User: The target is a DUF4115 domain-containing protein from Deinococcus, possibly just one domain: MTIRFAGQSWVRVTDREGQVLYEGVPPVGSVVKYPPGVSVRAGNAGAVQVRVGGGPEQAMGGAGQVVTRQY

The starting binder is a nanobody: QVQLVESGGGLAKPGGSLRLSCVATGTIVRINSVGWYRQAPGKDRELVAEIALLDITFYADSVKGRFTISRDDAKNAVYLQMSDLKSEDTAVYYCNIRIRRSLSDPRPIDDYWGQGTRVTVSS

Computed backbone of the complex, before any changes:
Amino acid sequence: MTIRFAGQSWVRVTDREGQVLYEGVPPVGSVVKYPPGVSVRAGNAGAVQVRVGGGPEQAMGGAGQVVTRQY
Amino acid sequence: QVQLVESGGGLAKPGGSLRLSCVATGTIVRINSVGWYRQAPGKDRELVAEIALLDITFYADSVKGRFTISRDDAKNAVYLQMSDLKSEDTAVYYCNIRIRRSLSDPRPIDDYWGQGTRVTVSS
């Protein structure tokens, strides 16, 4: 899966075992890849764009919305 | 307790290069991320580059394509290769280490910081 940070957002990425893989505010414009099965929590879900496999890129939620999603 | 020692700062001309090093000593377990921050006089400290778990790297837009972060786990070291230096890169550069935590750990995330190494870019 690929995450593109289109705007400023705090995020926390956790693996299936509950280990925190990343927690912070990534630089805007960053693009990162994670293995499938991560959970992502975003403080500004509209700014966090996620692509799963070959599927479409989708925002995690609305602007300013706090969202947690399992991928 | 983790101790961080930065080195490699100094004077450079525009277009020049420097390589910063940060060596960590002490009890070094459960590292979540390592990185470099910088602070120019009168400005807030900003992220320059970071290596998170799974070797995922982040760069500030202002340094993309010019700076490269790397690490050497055998030496407990992290490096910042700075190329094509500009006057706006003038700052004190700080090494940072964040400690891993799980969601079940209620404690705040601990950061460790080095003393800083000064980089000056001027003609």
């Amino acid at each position: 899966m690929t995450i593109r940070f289109a705007g400023q957002s705090w995020v926390r990425v956790t693996d299936r075992e509950g280990q925190v893989l990343y927690e912070g505010v990534p630089p805007v414009g960053s693009v990162v890849k994670y293995p499938p099965g991560v959970s992502v929590r975003a403080g500004n879900a509209g700014a966090v764009q996620v692509r799963v496999g070959g599927g479409p890129e989708q925002a995690m939620g609305g602007a300013g919305q706090v969202v947690t999603r399992q991928y | 307790q983790v101790q961080l020692v930065e080195s490699g700062g100094g004077l450079a001309k525009p277009g020049g290069s420097l390589r910063l090093s940060c060596v960590a000593t002490g009890t070094i377990v459960r590292i979540n991320s390592v990185g470099w921050y910088r602070q120019a006089p009168g400005k807030d400290r900003e992220l320059v580059a970071e290596i998170a778990l799974l070797d995922i790297t982040f760069y500030a837009d202002s340094v993309k394509g010019r700076f490269t972060i790397s690490r050497d786990d055998a030496k407990n070291a992290v490096y910042l290769q700075m190329s094509d230096l500009k006057s706006e890169d003038t700052a004190v550069y700080y090494c940072n280490i964040r400690i891993r935590r799980s969601l079940s750990d209620p404690r705040p995330i601990d950061d460790y910081w080095g003393q800083g190494t000064r980089v000056t870019v001027s003609s």

Where is the site?

Advisor: It spans target strands carrying Leu21, Tyr22, Glu23, Val32 and Tyr34, and loops carrying Gln19, Val20, Pro26, Pro27 and Pro35. All structures and outcomes here are computed, with nothing measured. Numbering is sequential along each chain. Each binder variant is compared with the parent sequence, which changes only upon an improvement.

User: Is Ile56Thr + Arg98Leu + Arg100Gln + Leu103Val favourable for binding?

Advisor: Strongly unfavourable, by prediction. In the parent, Ile56 rests on target Val32 and Tyr34, while Arg98, Arg100 and Leu103 hydrogen-bond to target Glu23, Gln19 and Gly18, respectively. The variant has no reliable pose, and no single substitution can be blamed.

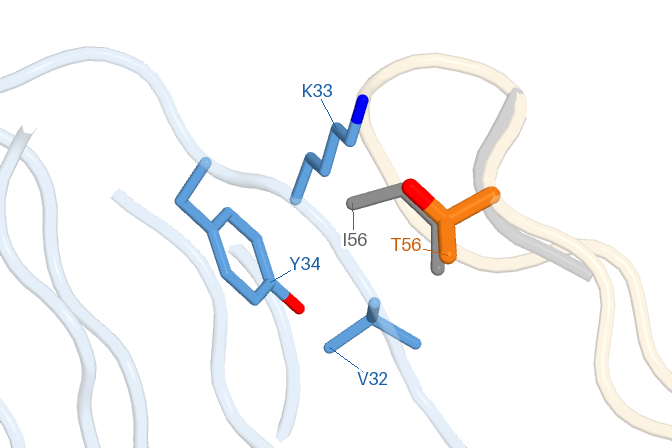
Ile56Thr, overlaid on the parent's pose near target Val32, Lys33 and Tyr34, with the old side chain gray, the new orange and the target blue. In every panel, a dashed line is a polar contact in that particular model; the discussion ignores those that don't recur across predictions.

User: Rate Tyr59Ile for affinity.

Advisor: Negative, the model suggests. Tyr59 in CDR2 only grazes target Pro27, yet isoleucine leaves the pose uncertain. The ring may support the binder's own structure.

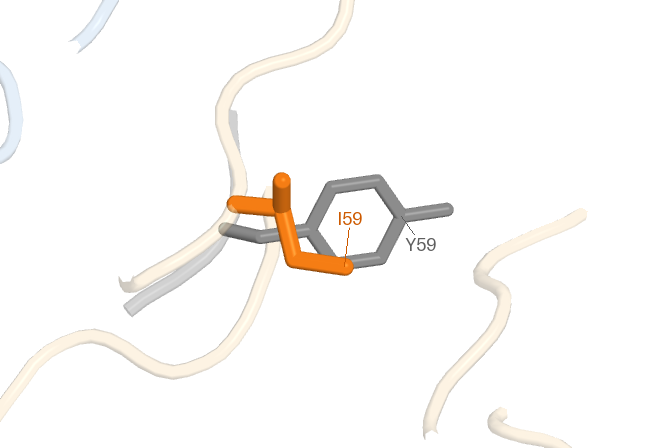
Tyr59Ile, with no target residue close enough to draw.

User: The Thr57Ser variant and its parent bind about equally. True or false?

Advisor: False; predicted binding is worse, with no dependable pose. Thr57 has no lasting target contact, so contacts don't explain it.

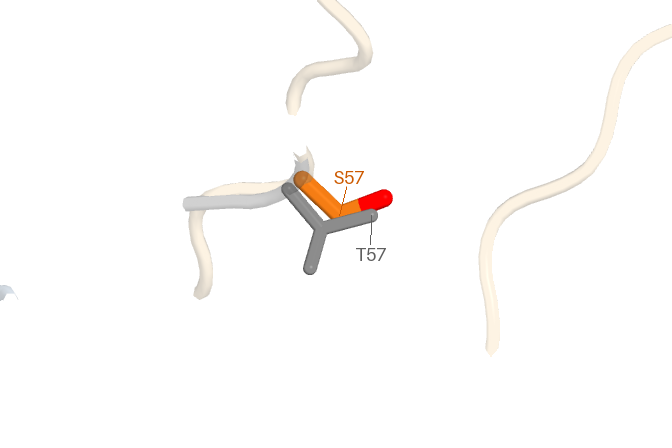
Thr57Ser, with no target residue nearby.

User: Does Ala52Gly + Arg100Tyr + Arg101Gly + Leu103Gln push affinity up or down?

Advisor: Far down, as modelled, and the pose is unresolved. Arg101's salt bridge to target Glu23 becomes impossible, and Leu103's packing against target Arg12 and Thr14 may suffer. Two new glycines could also loosen the loops.

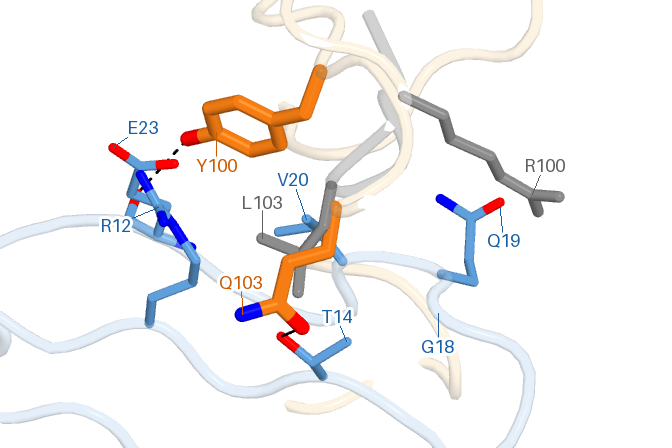
Leu103Gln and Arg100Tyr near target Arg12, Thr14, Gln19 and Glu23.

User: Would Leu53Gly + Tyr59Phe + Arg100Lys + Ser102Asn tighten or loosen the grip?

Advisor: Loosen it greatly, in the prediction, leaving no trustworthy pose. Glycine removes the side chain that meets target Leu21, a plausible but unisolated cause.

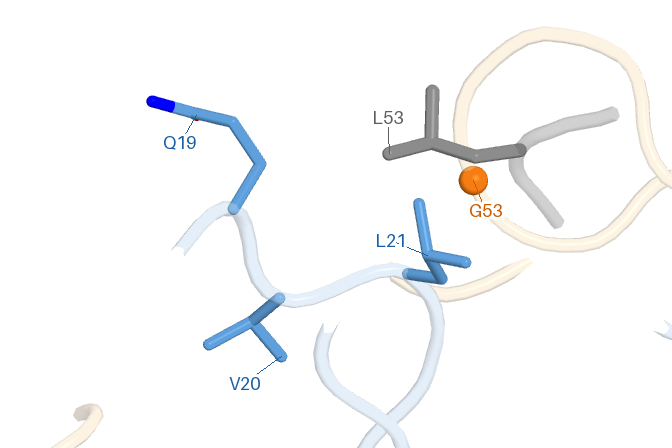
Leu53Gly near target Gln19, Val20 and Leu21.

User: Is Arg100Lys alone favourable or unfavourable?

Advisor: Favourable, by prediction, so it enters the parent sequence. Arg100 in CDR3 hydrogen-bonds to target Gln19, whereas Lys100 finds no consistent partner, and binder Ile109 loses target Glu23. Those losses don't explain the gain, but the Gln19 bond appears dispensable.

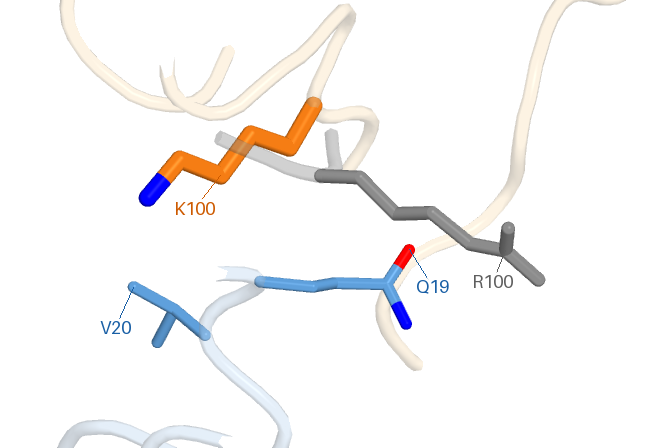
Arg100Lys near target Gln19 and Val20.

User: How do you rate Arg107Gly?

Advisor: Negative for predicted affinity. Arg107 has no stable contact, and glycine just brushes target Glu23. Binder Asn32, Glu50 and Lys64 gain hydrogen bonds to the target, without overall benefit; perhaps CDR3 becomes too flexible.

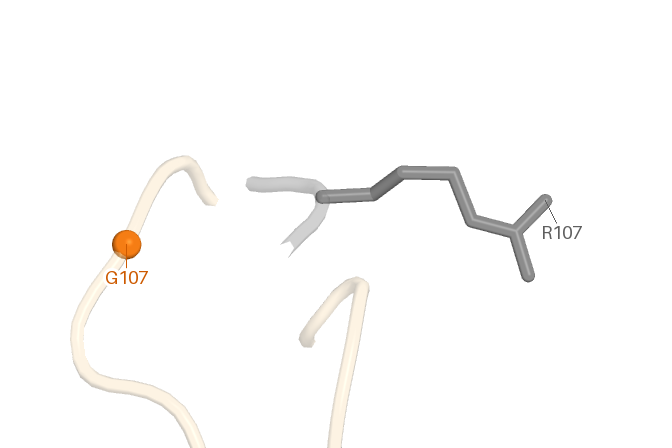
Arg107Gly, with the parent overlaid on the new pose and no target residue nearby.

User: Val29Phe leaves binding about equal. True or false?

Advisor: False; computed binding is worse. Neither side chain at this CDR1 position holds the target. Binder Arg30 gains a hydrogen bond to target Gln19 and binder Leu54 reaches target Leu21, so the contacts leave the decline unexplained.

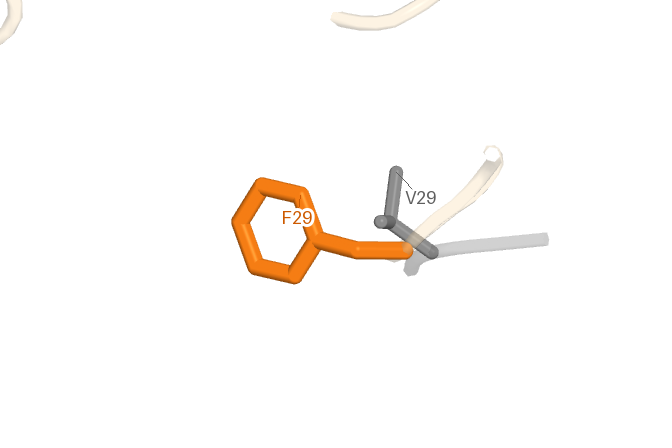
Val29Phe, with no target residue in range.

User: In your opinion, does Leu103His move affinity up or down?

Advisor: Sharply down, the model says, with no credible pose. Leu103 now only skims target Gly18, but a rigid, polar ring may fit this part of CDR3 poorly.

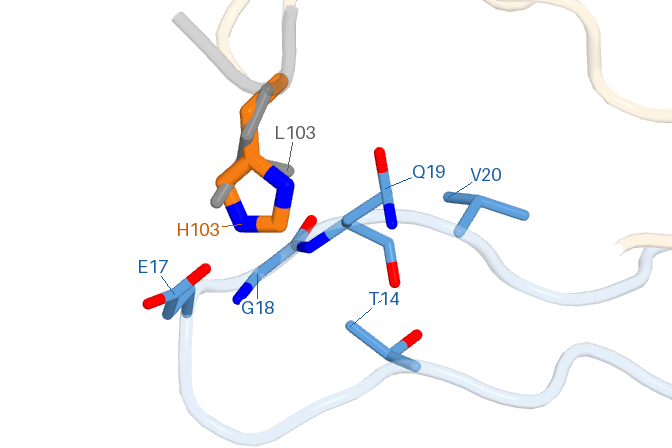
Leu103His on the parent's pose, near target Gly18, Gln19 and Val20.

User: Would Ile56Leu + Tyr59Trp + Lys100Met + Leu103Tyr tighten the grip?

Advisor: It is expected to loosen it greatly, and the binder cannot be placed reliably. The variant reshapes the side chain against target Val32 and Tyr34, removes a charge and adds two bulky rings; their effects are inseparable.

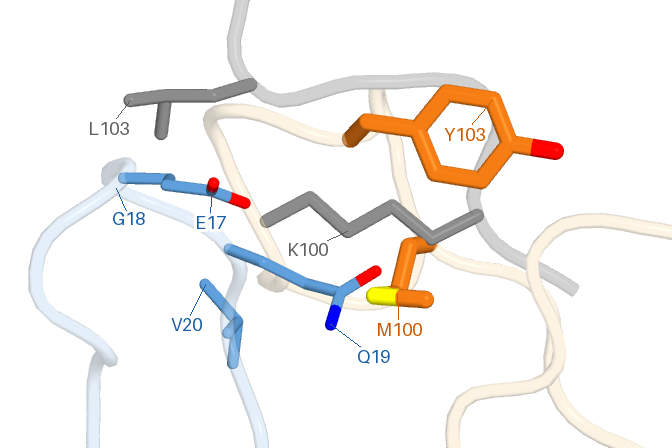
Leu103Tyr and Lys100Met on the parent's pose, near target Gly18, Gln19 and Val20.

User: State whether Asn32Leu + Ile99Arg + Arg107Gly + Asp111Thr is favourable.

Advisor: Favourable, as modelled, and all four are carried forward. Asn32 in CDR1 only grazes target Val20 and Leu21, while leucine sits against Val20, a natural hydrophobic pairing. Binder Ile109 also regains target Glu23. The other three positions make no lasting contact. None earns individual credit, and Arg107Gly alone is unfavourable, so context seems to matter.

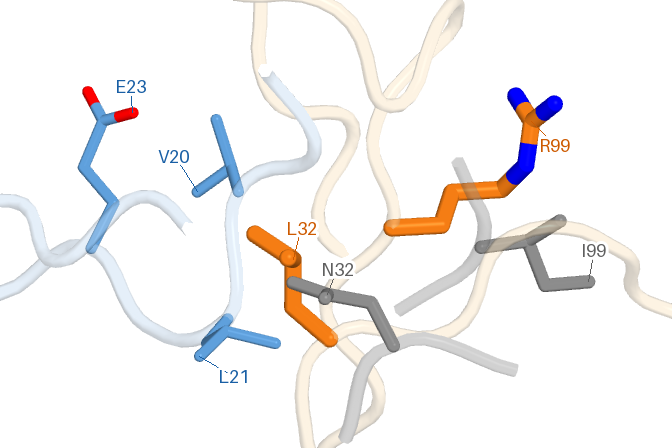
Asn32Leu and Ile99Arg near target Val20, Leu21 and Glu23.

User: Rate Leu54Gln + Tyr59Trp + Asp105Gln + Ile109Met.

Advisor: Strongly negative, by prediction, with no settled pose. Polar glutamine replaces the leucine lying against target Tyr34 and Pro35, and Asp105's salt bridge to target Arg12 is forfeited. Either could contribute.

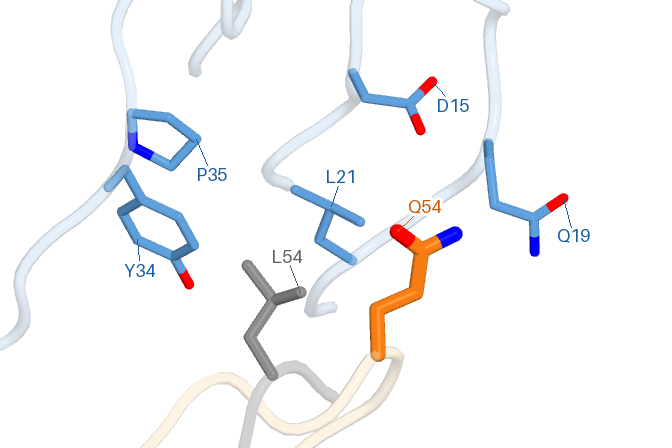
Leu54Gln near target Leu21, Tyr34 and Pro35.

User: The Phe58Tyr variant binds about as well as its parent. True or false?

Advisor: False; modelled binding is worse. Phe58 nestles among target Tyr22, Pro26, Pro27, Ser30 and Val32. Tyrosine keeps these, reaches target Phe5 and hydrogen-bonds to target Tyr34, but binder Leu54 loses Tyr34. Burying a hydroxyl in this largely nonpolar pocket may cost more than it returns.

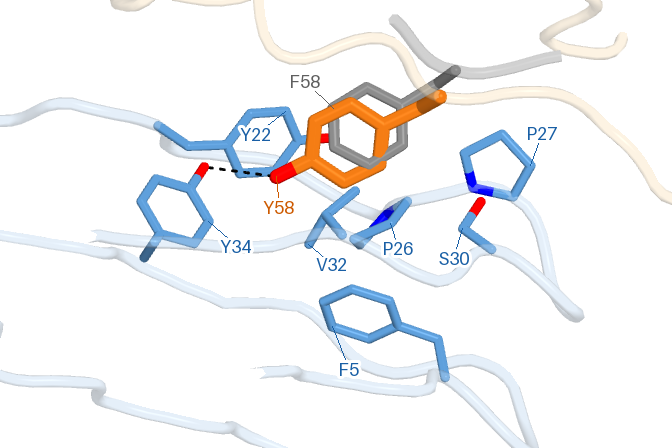
Phe58Tyr among target Phe5, Tyr22, Pro26, Pro27, Val32 and Tyr34.

User: Does Arg30Asn push affinity up or down?

Advisor: Up, the prediction indicates, and it joins the parent sequence. Neither residue keeps a target contact, so any effect is presumably indirect, perhaps through CDR1 shape or charge.

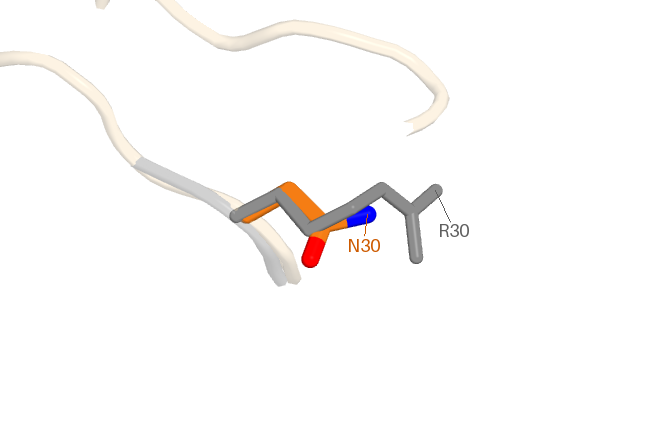
Arg30Asn, with no target residue close enough to show.

User: Would Phe58Met tighten or loosen the grip?

Advisor: Loosen it, as computed. Methionine keeps most of the pocket contacts but misses target Pro26, and binder Leu54 loses target Pro35, although binder Glu50 and Ala52 engage target Tyr22. With the tyrosine result, this suggests the pocket prefers a flat, wholly nonpolar ring.

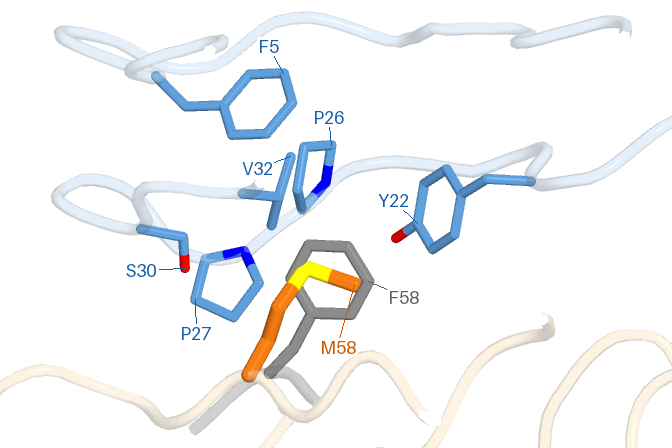
Phe58Met among target Tyr22, Pro26, Pro27, Ser30 and Val32.

User: Is Glu50Leu + Ile56Met + Phe58Ile + Ile109Thr favourable or unfavourable?

Advisor: Very unfavourable, by prediction, and no convincing pose emerges. Both binder side chains against target Val32 change, as does Ile109 against target Glu23. Losing the Phe58 ring is one suspect.

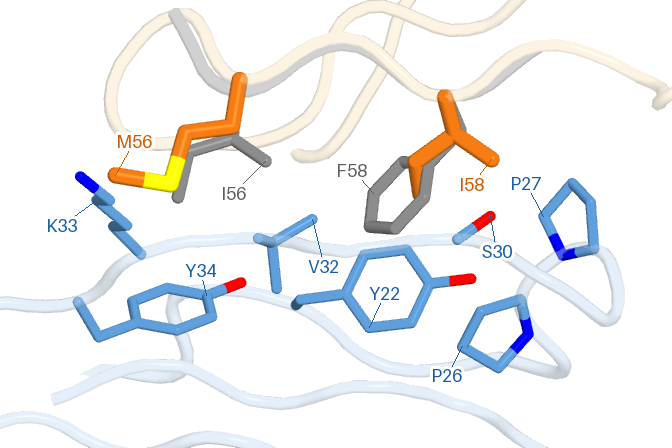
Phe58Ile and Ile56Met on the parent's pose, near target Tyr22, Pro26, Val32 and Tyr34.

User: How do you rate Phe58Tyr + Tyr59Ile + Ser104Tyr + Ile109Val?

Advisor: Strongly negative in the model, with the pose undetermined. The first two each fare worse alone in earlier parents. Tyrosine at 104 also adds bulk beside target Gly18 and Gln19, and valine shortens the side chain meeting target Glu23.

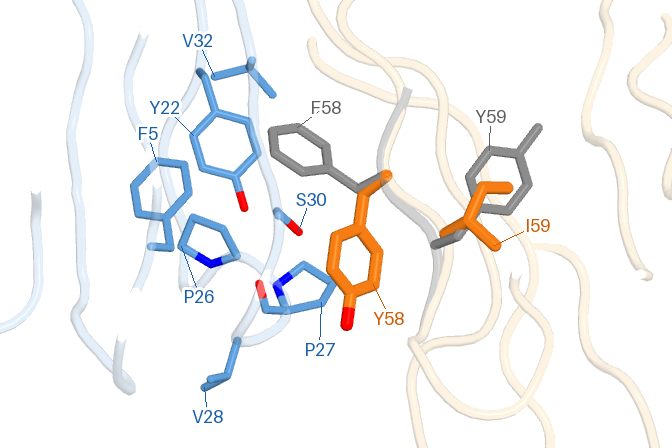
Phe58Tyr and Tyr59Ile on the parent's pose, near target Tyr22, Pro26, Pro27 and Val32.

User: Which design is best overall?

Advisor: The one carrying Arg30Asn + Asn32Leu + Ile99Arg + Arg100Lys + Arg107Gly + Asp111Thr: QVQLVESGGGLAKPGGSLRLSCVATGTIVNILSVGWYRQAPGKDRELVAEIALLDITFYADSVKGRFTISRDDAKNAVYLQMSDLKSEDTAVYYCNIRRKRSLSDPGPIDTYWGQGTRVTVSS

Its predicted binding is far better than the starting design's, with moderate confidence in the interface.

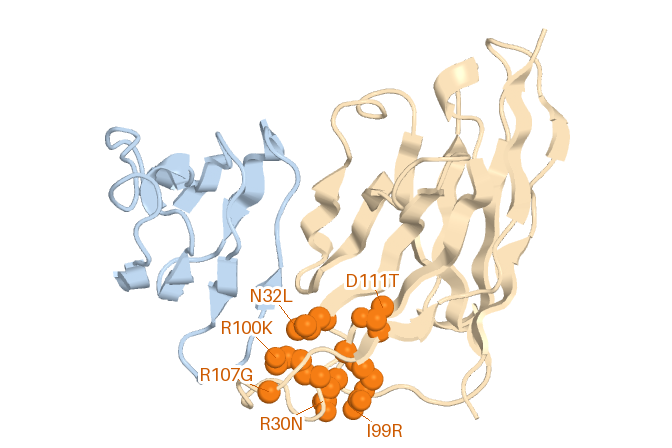
The final complex, target pale blue and binder pale orange, with changed side chains as orange spheres.

User: What does this target want from a binder?

Advisor: The predictions favour a hydrophobic CDR2: Phe58 in the pocket around target Tyr22, Pro26, Pro27 and Val32, Ile56 against target Val32 and Tyr34, and Leu53 and Leu54 covering target Leu21, Tyr34 and Pro35. Binder Leu47 meets target Pro27, and binder Leu32 meets target Val20.

In CDR3, they favour basic side chains near target Glu23: in the final model, Arg98 hydrogen-bonds to its backbone and Lys100 forms a salt bridge, with Ile109 alongside. Leu103 rests on target Gln19 and makes a backbone hydrogen bond with target Val20. Among the binder's contact positions, only 58, 100 and 103 are tested singly.

The predictions argue against tyrosine or methionine at binder position 58, histidine at 103, and assuming that the peripheral Val29, Thr57 and Tyr59 are free to change. Extra hydrogen bonds alone do not ensure better predicted binding.